# Changing an antibody Fv against a TfoX C-terminal domain-containing protein

A histidine at the end of a helix, touched by both chains of the starting antibody, marked this site of short helices and loops. The target was a TfoX C-terminal domain-containing protein from the Bacteroidota/Chlorobiota group, possibly a single domain of it. All structures and binding outcomes here were computed, not measured.

Target sequence: MSKKKIKNTALQKIKNLGPVSTIWLNSIDVHTIDDIKKLGPIVIYHMLKAHGYNVNILMVYALQGAIMDCHWNEIPDKLKKEFQKEIKNNSMKFI

Starting Fv: VH: EVQLEQSGAELMKPGASVKISCKATGYSIYDHPMEWIKQRPGHSLEWIGEIIQLLGRIYYNEKVKGKVTFTADASSNTAYMQLSSLTSEDSAVYYCARIGHAPSYWGQGTTLTVSS VL: DIELTQSPATLSVTPGDSVSLSCRASQSVVTLFHWYQQKSHESPRLLIKYTSRSESGIPSRFSGSGSGTDFTLSINSVETEDFGVYFCQQSYSRPVTFGGGTKLDIK

Here is the predicted structure of the unmutated complex.
């Protein structure tokens, strides 16, 4: 069983991620689900904002859902609220 | 194995232009942002900017506005930085780098000396 | 621009000592904060990325901590090959900026 296919198509076949988000992630050197797991949704969100992408909390949910292999709207509400708090606090400083 | 190989040292006169190359092996420069960094002797590192080919975007530090131009050539897998209207303030070591969450890779540096 | 202030400027130590290098950002960079080592006539070498995550191949004696505006690089039991200059870097906001450096001298 070859593992070549897993590396090449990891993000393109991941739930919640589409062609646009895949290009954005690749442009900040995020290429696989393992990369997403290692960095976490919040770090990736900030990396995307630092590179000038217009991302919001839905990107965080999409990344977390990708990690959990579920649709982004199926993420536990408590976790969504925690993400909202982290993003809101930092966004108030830079917007 | 990933490697960034830069063009050799340059000795230039004030007012001239120079183009520094950065050839990548082991990956495609189209797929990863490329950073350019300046270091004057005895000074810290200064970010010049980056080229993000996937987006068709280039970002320059405002401090180098009008002095620096980034280009890239897909066929040779080589990135370029051109500095124009050289002054003694441009004397430095210049690095190309792939900086990100993945293992970082830096070119060996290109020493530019501008003297009259 | 986000200014990074490193302290101390120079730190002289005996091999085997443990040390901490400080870097303060002029505004929060969350965790988008990195540490480099540069030896004479060499390119910078990434040690710690995203505050506390070791780059591949970096000795475990190097560790990072902090968040927001205050960050620390710790070196447990300094070795002679650790001599050089250490730079902090933030990647939260363009332009990307570096600290002024801390020179680690081995006595």
């Amino acid at each position: 069983m070859s593992k070549k296919k897993i590396k090449n198509t990891a993000l393109q076949k991941i739930k919640n991620l589409g062609p646009v988000s895949t290009i954005w992630l690749n442009s900040i050197d995020v290429h696989t689900i393992d990369d997403i797991k290692k960095l976490g949704p919040i770090v990736i969100y900030h990396m995307l904002k630092a590179h000038g992408y217009n991302v919001n909390i839905l990107m965080v949910y999409a990344l977390q859902g990708a990690i959990m292999d579920c649709h982004w709207n199926e993420i536990p509400d408590k976790l969504k609220k925690e993400f909202q708090k982290e993003i809101k606090n930092n966004s108030m400083k830079f917007i | 194995e990933v490697q960034l190989e830069q063009s050799g040292a340059e000795l230039m006169k004030p007012g001239a232009s120079v183009k520094i190359s950065c050839k990548a092996t082991g990956y495609s420069i189209y797929d990863h942002p490329m950073e350019w960094i300046k270091q004057r002797p005895g000074h810290s590192l200064e970010w010049i900017g980056e080229i993000i080919q996937l987006l068709g975007r280039i970002y320059y530090n405002e401090k180098v506005k009008g002095k620096v131009t980034f280009t890239a050539d897909a066929s040779s897998n080589t990135a370029y930085m051109q500095l124009s209207s050289l002054t003694s303030e441009d004397s430095a070591v210049y690095y190309c780098a792939r900086i990100g969450h993945a293992p970082s890779y830096w070119g060996q540096g290109t020493t530019l000396t501008v003297s009259s | 621009d986000i200014e990074l202030t490193q302290s101390p400027a120079t730190l002289s130590v005996t091999p085997g000592d443990s040390v901490s290098l400080s870097c303060r950002a002029s505004q929060s960079v969350v965790t988008l904060f990195h540490w480099y080592q540069q030896k004479s006539h060499e390119s910078p070498r990434l040690l710690i990325k995203y505050t506390s995550r070791s780059e591949s191949g970096i000795p475990s004696r190097f560790s990072g901590s902090g968040s927001g505006t205050d960050f620390t690089l710790s070196i447990n039991s300094v070795e002679t090959e650790d001599f050089g200059v250490y730079f902090c870097q933030q990647s939260y906001s363009r332009p990307v900026t570096f600290g002024g450096g801390t020179k680690l001298d081995i006595k």

Numbering ran sequentially along each chain, with no antibody scheme applied, and VH or VL marks the antibody's residues. Each trial was built on and compared with the reference, the best design up to that point.

## Trial 1: CDR-H3 and CDR-L1

The changes were alanine in place of VH His101, lysine in place of VH Ala102 and isoleucine in place of VL Val30. His101 had hydrogen-bonded to the backbone of target Asp29 and lain against target Val30, Asp35 and Leu39. Ala102 had grazed target Asp29, while VL Val30 had met target His46 and Asn90.

The calculation disfavored the set. No reliable complex emerged, and no single change could be blamed.

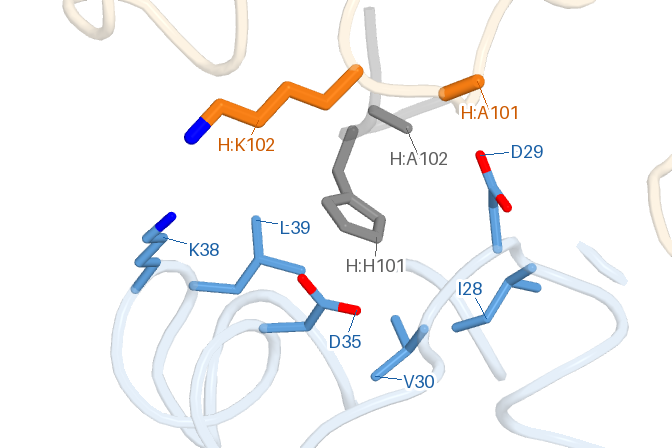
Alanine in place of VH His101 and lysine in place of VH Ala102 are overlaid near target Asp29, Asp35 and Leu39, with old side chains gray, new ones orange and target residues blue. Only one of the repeated predictions is pictured each time, with dashes for its possible hydrogen bonds; some don't hold up in repeat predictions, and the text doesn't count them.

## Trial 2: CDR-H2 and CDR-L1

Arginine went in place of VH Tyr59, which had hydrogen-bonded to the backbone of target His51. Phenylalanine went in place of VL Ser28, at the fringe of target Asn90 and Phe94, and tyrosine in place of VL Leu32, which had rested on target His46 and Met47.

Predicted binding was weaker, and the Fv could not be placed with confidence. The added rings may have crowded the VL side.

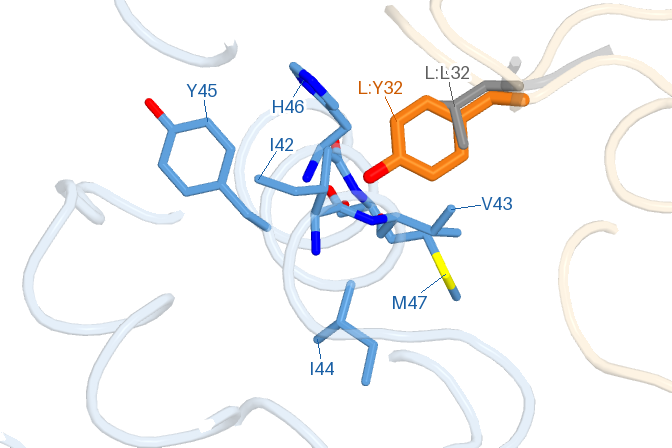
Tyrosine in place of VL Leu32 is overlaid beside target Val43, His46 and Met47.

## Trial 3: CDR-H1 and CDR-H2

This trial put tyrosine in place of VH His32, isoleucine in place of VH Leu55 and leucine in place of VH Arg57. His32 had hydrogen-bonded to target Asp29 and touched target His31. Leu55 had covered target Ser27 and Tyr53, and Arg57 had brushed target His51 and Gly52.

The combination was disfavored by the calculation. Its docking was too uncertain to reveal a cause.

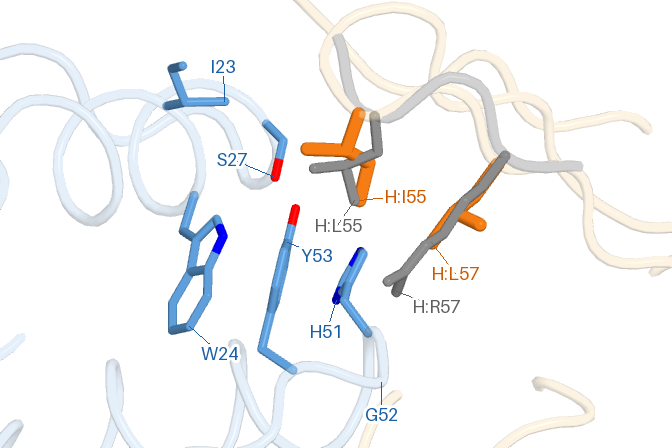
Isoleucine in place of VH Leu55 and leucine in place of VH Arg57 are overlaid near target Ser27, His51 and Tyr53.

## Trial 4: CDR-H3

Alanine in place of VH His101 was tried alone, removing the ring that had lain among target Asp29, Val30, Asp35 and Leu39.

Predicted binding weakened, with no dependable pose. A methyl group can neither fill that space nor form a side-chain hydrogen bond, so an anchor was probably lost. This change alone could have accounted for trial 1.

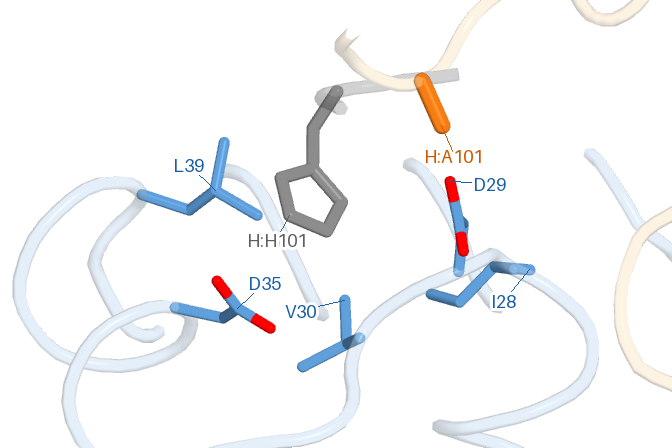
Alanine in place of VH His101 is overlaid near target Asp29, Val30, Asp35 and Leu39.

## Trial 5: CDR-L1

Glutamine was put in place of VL Val30, a small nonpolar residue that had sat against target His46 and Asn90.

The calculation disfavored it and gave no trustworthy complex. A flexible amide, costly to shield from water, may have suited this spot less than a compact hydrocarbon.

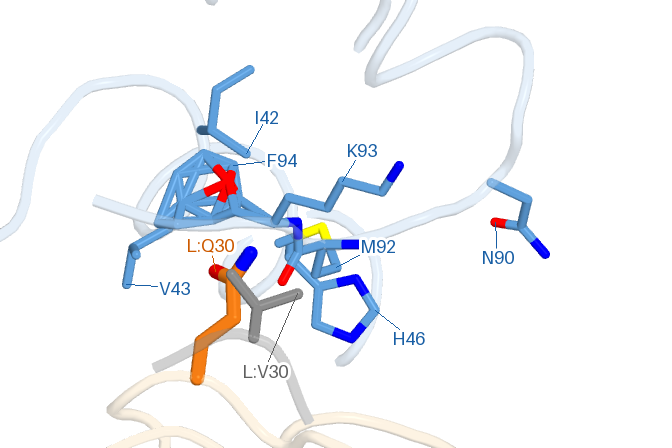
Glutamine in place of VL Val30 is shown with target His46, Asn90 and Phe94.

## Trial 6: CDR-L2 and CDR-L3

The variant carried methionine in place of VL Tyr50, leucine in place of VL Tyr92 and glycine in place of VL Arg94. Tyr50 had covered target Leu39, Val43 and Met47, Tyr92 had leaned on target His46, and Arg94 had hydrogen-bonded to the backbone of target Ala50 and His51.

Weaker binding was predicted, and the pose was uncertain. Removing aromatic surface and hydrogen-bond donors together plausibly stripped too much from VL.

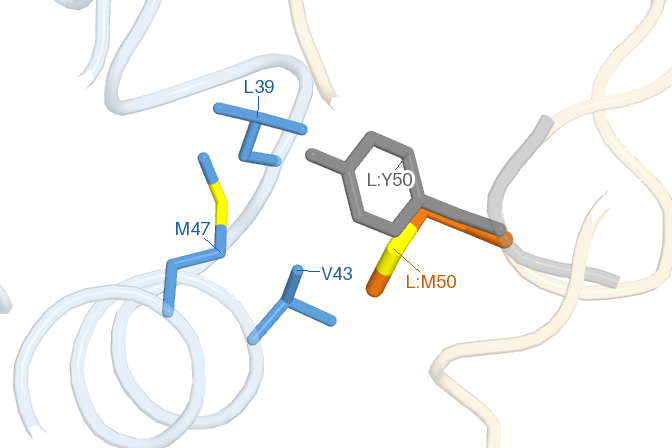
Methionine in place of VL Tyr50 is overlaid on the patch of target Leu39, Val43 and Met47.

## Trial 7: CDR-H2 and CDR-L1

Tryptophan in place of VH Tyr59 came with valine in place of VL Ser28 and tyrosine in place of VL Leu32. The old residues had, respectively, bonded to the target His51 backbone, skimmed target Asn90 and Phe94, and pressed on target His46 and Met47.

These changes were disfavored by the calculation, which found no credible docking. VL Tyr32, shared with trial 2, was a suspect but had not been isolated.

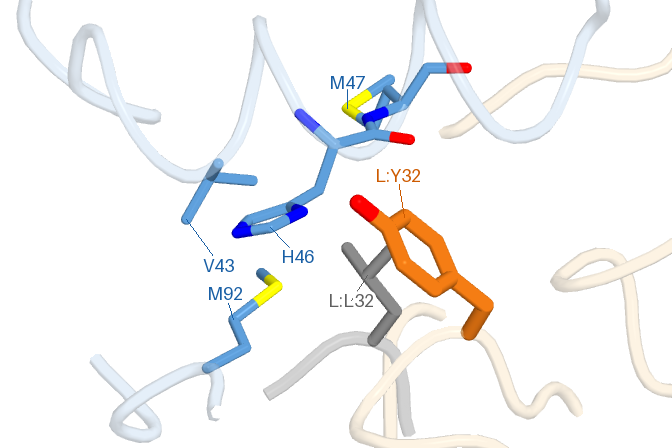
Tyrosine in place of VL Leu32 is shown with target Val43, His46 and Met47.

## Trial 8: CDR-H2, CDR-L1 and CDR-L3

Methionine went in place of VH Leu55, which had touched target Ser27 and Tyr53. Arginine in place of VL Ser28 and glycine in place of VL Ser91 altered glancing contacts, the former with target Asn90 and Phe94, the latter with target Ala50.

Predicted binding was probably weaker. Without a well-defined pose, the reason stayed open.

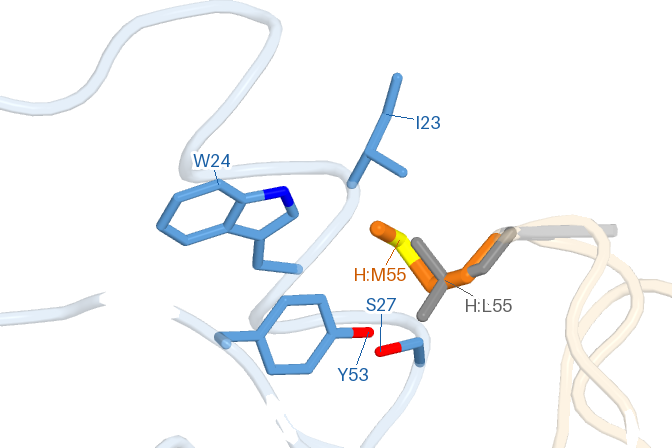
Methionine in place of VH Leu55 is overlaid near target Ile23, Ser27 and Tyr53.

## Trial 9: CDR-H2

Leucine in place of VH Tyr59 removed the hydroxyl that had reached the backbone of target His51.

Predicted binding was essentially unchanged, and the starting design remained the reference. Leu59 made no lasting target contact, but VH Arg57 took up a hydrogen bond to the same residue's backbone. VL Arg94 gained one to target His51, and VH His101 one to target Asp35. These bonds apparently made up for the loss.

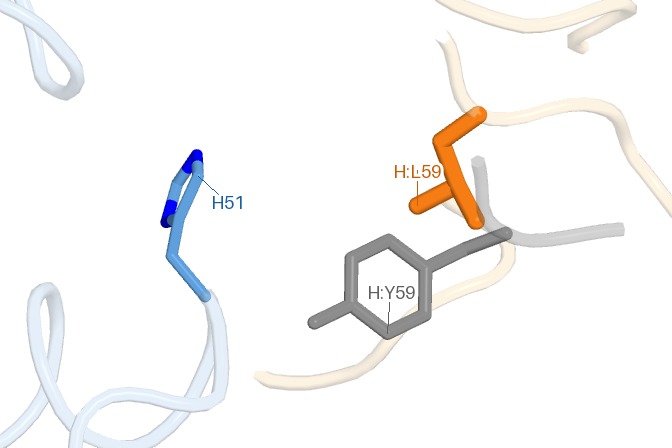
Leucine in place of VH Tyr59 is shown with target His51.

## Trial 10: CDR-L1 and CDR-L3

The changes were isoleucine in place of VL Gln27, tryptophan in place of VL Thr31 and phenylalanine in place of VL Tyr92. Gln27 had made no consistent contact, Thr31 had just reached target Val43, and Tyr92 had lain on target His46.

The calculation disfavored the variant and could not dock it reliably. Tryptophan's bulk was one possible cause.

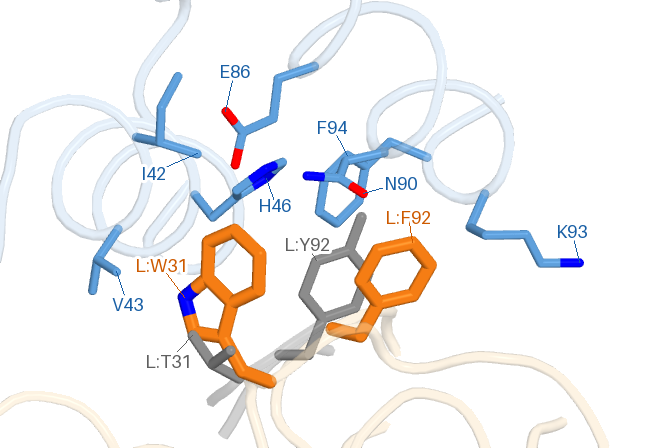
Phenylalanine in place of VL Tyr92 and tryptophan in place of VL Thr31 are shown near target Val43, His46 and Asn90.

## Trial 11: CDR-H1, CDR-H2 and CDR-L1

Phenylalanine went in place of VH Pro33 and leucine in place of VH Ile52, where both old residues had touched target Ser27. Isoleucine went in place of VL Val30, beside target His46 and Asn90.

Predicted binding was far stronger, and this design became the reference. Phe33 spread across target Ser27, Ile28, His51 and Tyr53 and formed a backbone-to-backbone hydrogen bond with Ser27. VH Leu52 and VL Ile30 kept their predecessors' partners. Nearby, VH His32 switched its hydrogen bond from target Asp29 to His31, and VH Glu50 bonded to target His51.

Unlike proline, phenylalanine offers a backbone NH and a ring that can reach between helices. That made it the likeliest contributor, although the changes arrived together.

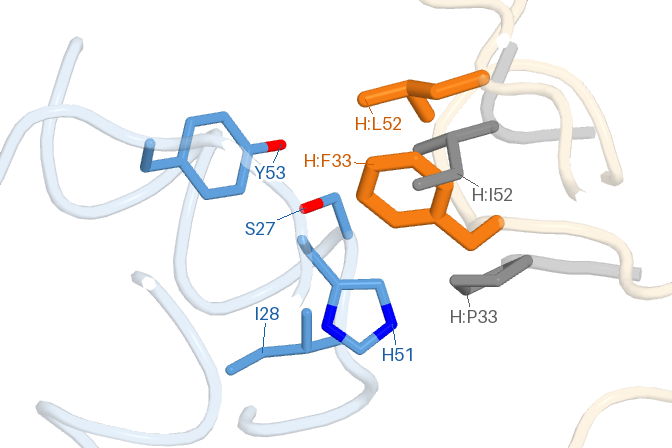
Phenylalanine in place of VH Pro33 and leucine in place of VH Ile52 are shown with target Ser27, Ile28, His51 and Tyr53.

## Trial 12: CDR-L3

Phenylalanine in place of VL Tyr92 was tried by itself, taking the hydroxyl off the ring that had rested on target His46.

The calculation favored it, and it joined the reference. The ring stayed on His46, while VH Glu50 lost its bond to target His51 and VH His32 drew away from target Asp29. These contacts did not explain the gain; perhaps the hydroxyl had been partly buried without a partner. The result cast suspicion on the other changes in trial 10, though the background differed.

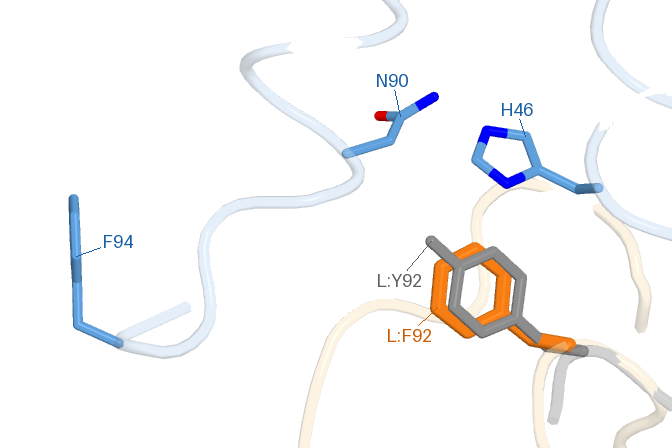
Phenylalanine in place of VL Tyr92 is shown with target His46, Asn90 and Phe94.

## Trial 13: CDR-H1

Arginine was put in place of VH Phe33, which had contacted target Ser27, Ile28, His51 and Tyr53.

Predicted binding fell sharply. Arg33 retained only His51 and lost the backbone bond to Ser27, and a new salt bridge between VH Asp31 and target Lys7 did not compensate. A flexible, charged chain seemed a poor substitute for a flat nonpolar ring, supporting a central role for Phe33.

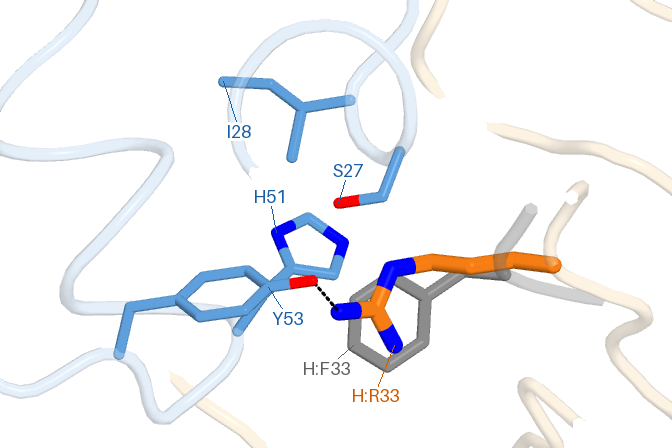
Arginine in place of VH Phe33 is shown with target Ser27, Ile28, His51 and Tyr53.

## Trial 14: CDR-L1

Phenylalanine went in place of VL Leu32, which by then sat against target Val43, His46 and Met47.

This was strongly disfavored by the calculation. Phe32 kept Val43 and His46 but lost Met47. VL Ile30, Tyr50 and Arg94 also lost contact with target His46, Leu39 and Ala50, respectively. The larger, rigid ring probably propped VL away from the helix, as tyrosine might have done in trials 2 and 7.

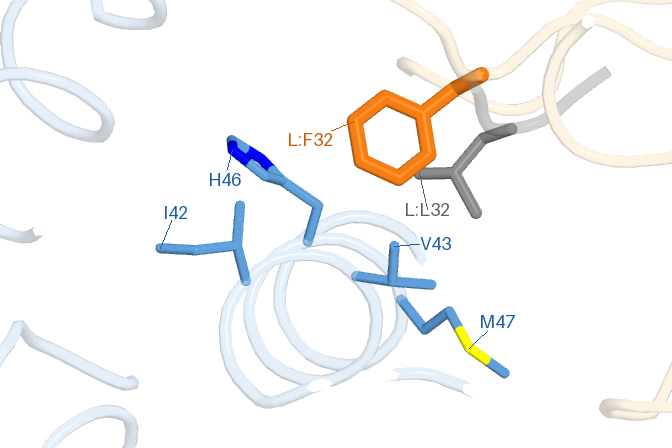
Phenylalanine in place of VL Leu32 is shown with target Val43, His46 and Met47.

## Trial 15: CDR-H1

Tyrosine in place of VH His32 was tried alone. The histidine had touched and hydrogen-bonded to target His31.

Predicted binding was stronger, and the change was carried into the reference. Tyr32 gave up the hydrogen bond but covered target Asn26 and Ser27 as well as His31. CDR-H3 contacts rearranged too: VH Ile99 met target Ile28 and Asp29, VH His101 left Asp29 and reached target Ala50, and VH Arg98 lost its salt bridge to Asp29.

Broader packing apparently outweighed the lost polar bonds. In trial 3, the accompanying changes or the earlier background may have masked this benefit.

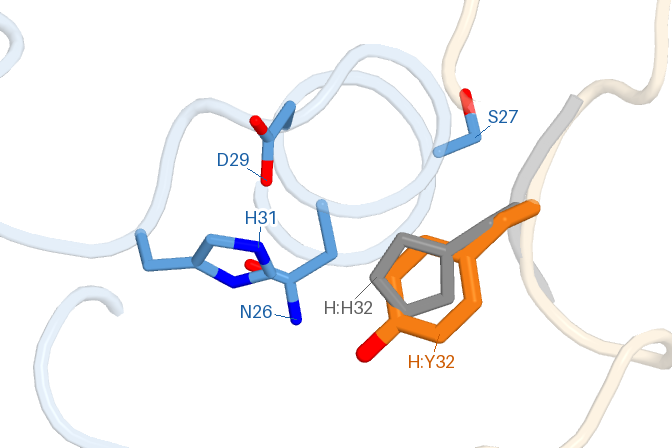
Tyrosine in place of VH His32 is shown with target Asn26, Ser27, Asp29 and His31.

## Trial 16: CDR-L1

Lysine went in place of VL Leu32, which had nestled against target Val43, His46 and Met47.

Far weaker binding was predicted. The Fv adopted a different pose, in which Lys32 formed a salt bridge with target Asp77 and lay near the like-charged target Lys81. The largely nonpolar original patch probably could not accommodate a charge.

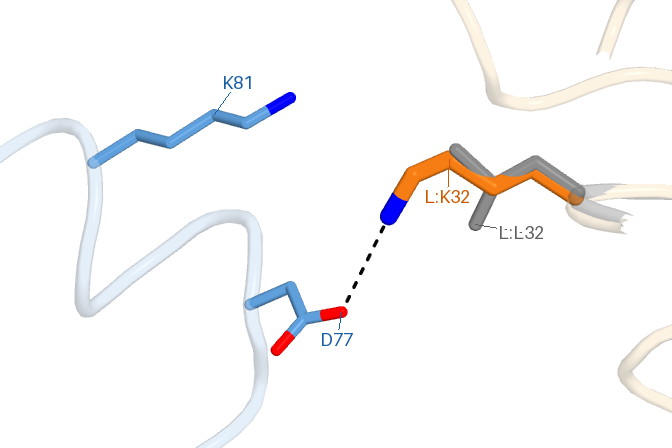
Lysine in place of VL Leu32 is shown with target Asp77 and Lys81, with the two designs superposed.

## Trial 17: CDR-H3

Lysine was tried alone in place of VH Ala102, which had held no consistent contact with the target.

The calculation strongly disfavored it and yielded no reliable complex. Contacts offered no explanation, though a long, charged side chain might have disturbed the CDR-H3 loop.

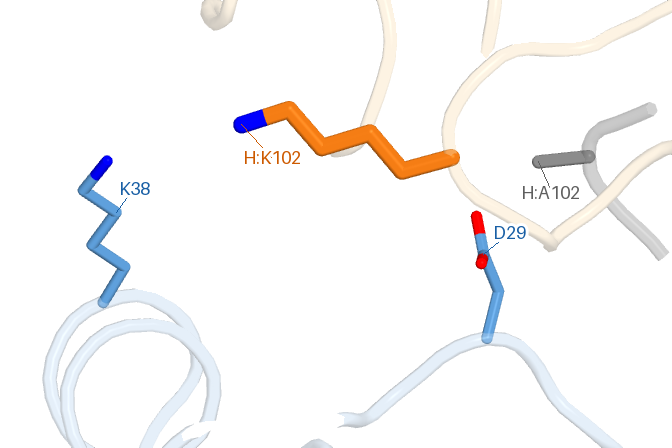
Lysine in place of VH Ala102 is overlaid near target Asp29 and Lys38.

## Trial 18: CDR-H2, CDR-H3 and CDR-L3

The variant had tryptophan in place of VH Arg57, asparagine in place of VH His101 and methionine in place of VL Ser93. Arg57 had bonded to the backbone of target Gly52 and lain on target Tyr53. His101 had contacted target Ala50 and His51, bonding to the latter through its own backbone, and Ser93 had grazed Ala50.

Predicted binding was much weaker, and the pose shifted. Trp57 touched target Gly52 and Tyr53 without the hydrogen bond, Asn101 moved to target Asp29, and Met93 stayed peripheral. VH Tyr32 slipped off target Asn26 and Ser27. Losing the His101 ring may have mattered, as in trial 4, but its share could not be separated.

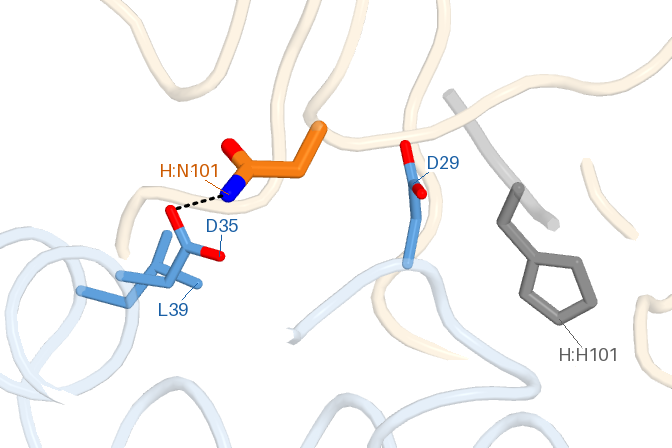
Asparagine in place of VH His101 is shown near target Asp29, Asp35 and Leu39, with the two designs superposed.

## What the predictions favored

The best design came from trial 15 and carried VH Tyr32, Phe33 and Leu52 with VL Ile30 and Phe92. Its interface was modelled with confidence, and its predicted binding was far stronger than at the start.

Final Fv: VH: EVQLEQSGAELMKPGASVKISCKATGYSIYDYFMEWIKQRPGHSLEWIGEILQLLGRIYYNEKVKGKVTFTADASSNTAYMQLSSLTSEDSAVYYCARIGHAPSYWGQGTTLTVSS VL: DIELTQSPATLSVTPGDSVSLSCRASQSVITLFHWYQQKSHESPRLLIKYTSRSESGIPSRFSGSGSGTDFTLSINSVETEDFGVYFCQQSFSRPVTFGGGTKLDIK

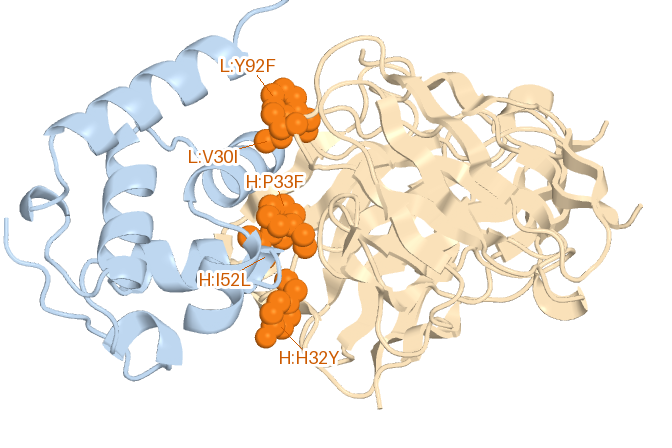
The whole final complex is shown with the target pale blue, the Fv pale orange and side chains differing from the start as orange spheres.

On VH, the predictions favored aromatic packing around target Ser27: phenylalanine at position 33, reaching target Ile28, His51 and Tyr53, and tyrosine at 32, covering target Asn26 and His31. They also favored keeping VH His101, which ended up against target Ala50 and His51.

On VL, they favored close-fitting nonpolar side chains along target Val43, His46 and Met47: leucine at 32, isoleucine or valine at 30, and phenylalanine at 92. VL Tyr50 covered target Leu39 and Met47, while VH Arg57 and VL Arg94 bonded to the target backbone from Ala50 to Gly52, though none of these was tested alone.

The changes to avoid, by these predictions, were a positive charge at VH 33, VH 102 or VL 32, an aromatic ring at VL 32, glutamine at VL 30 and trimming VH His101 to alanine. Well-fitted packing generally counted for more than salt bridges, which never rescued a design that had lost it.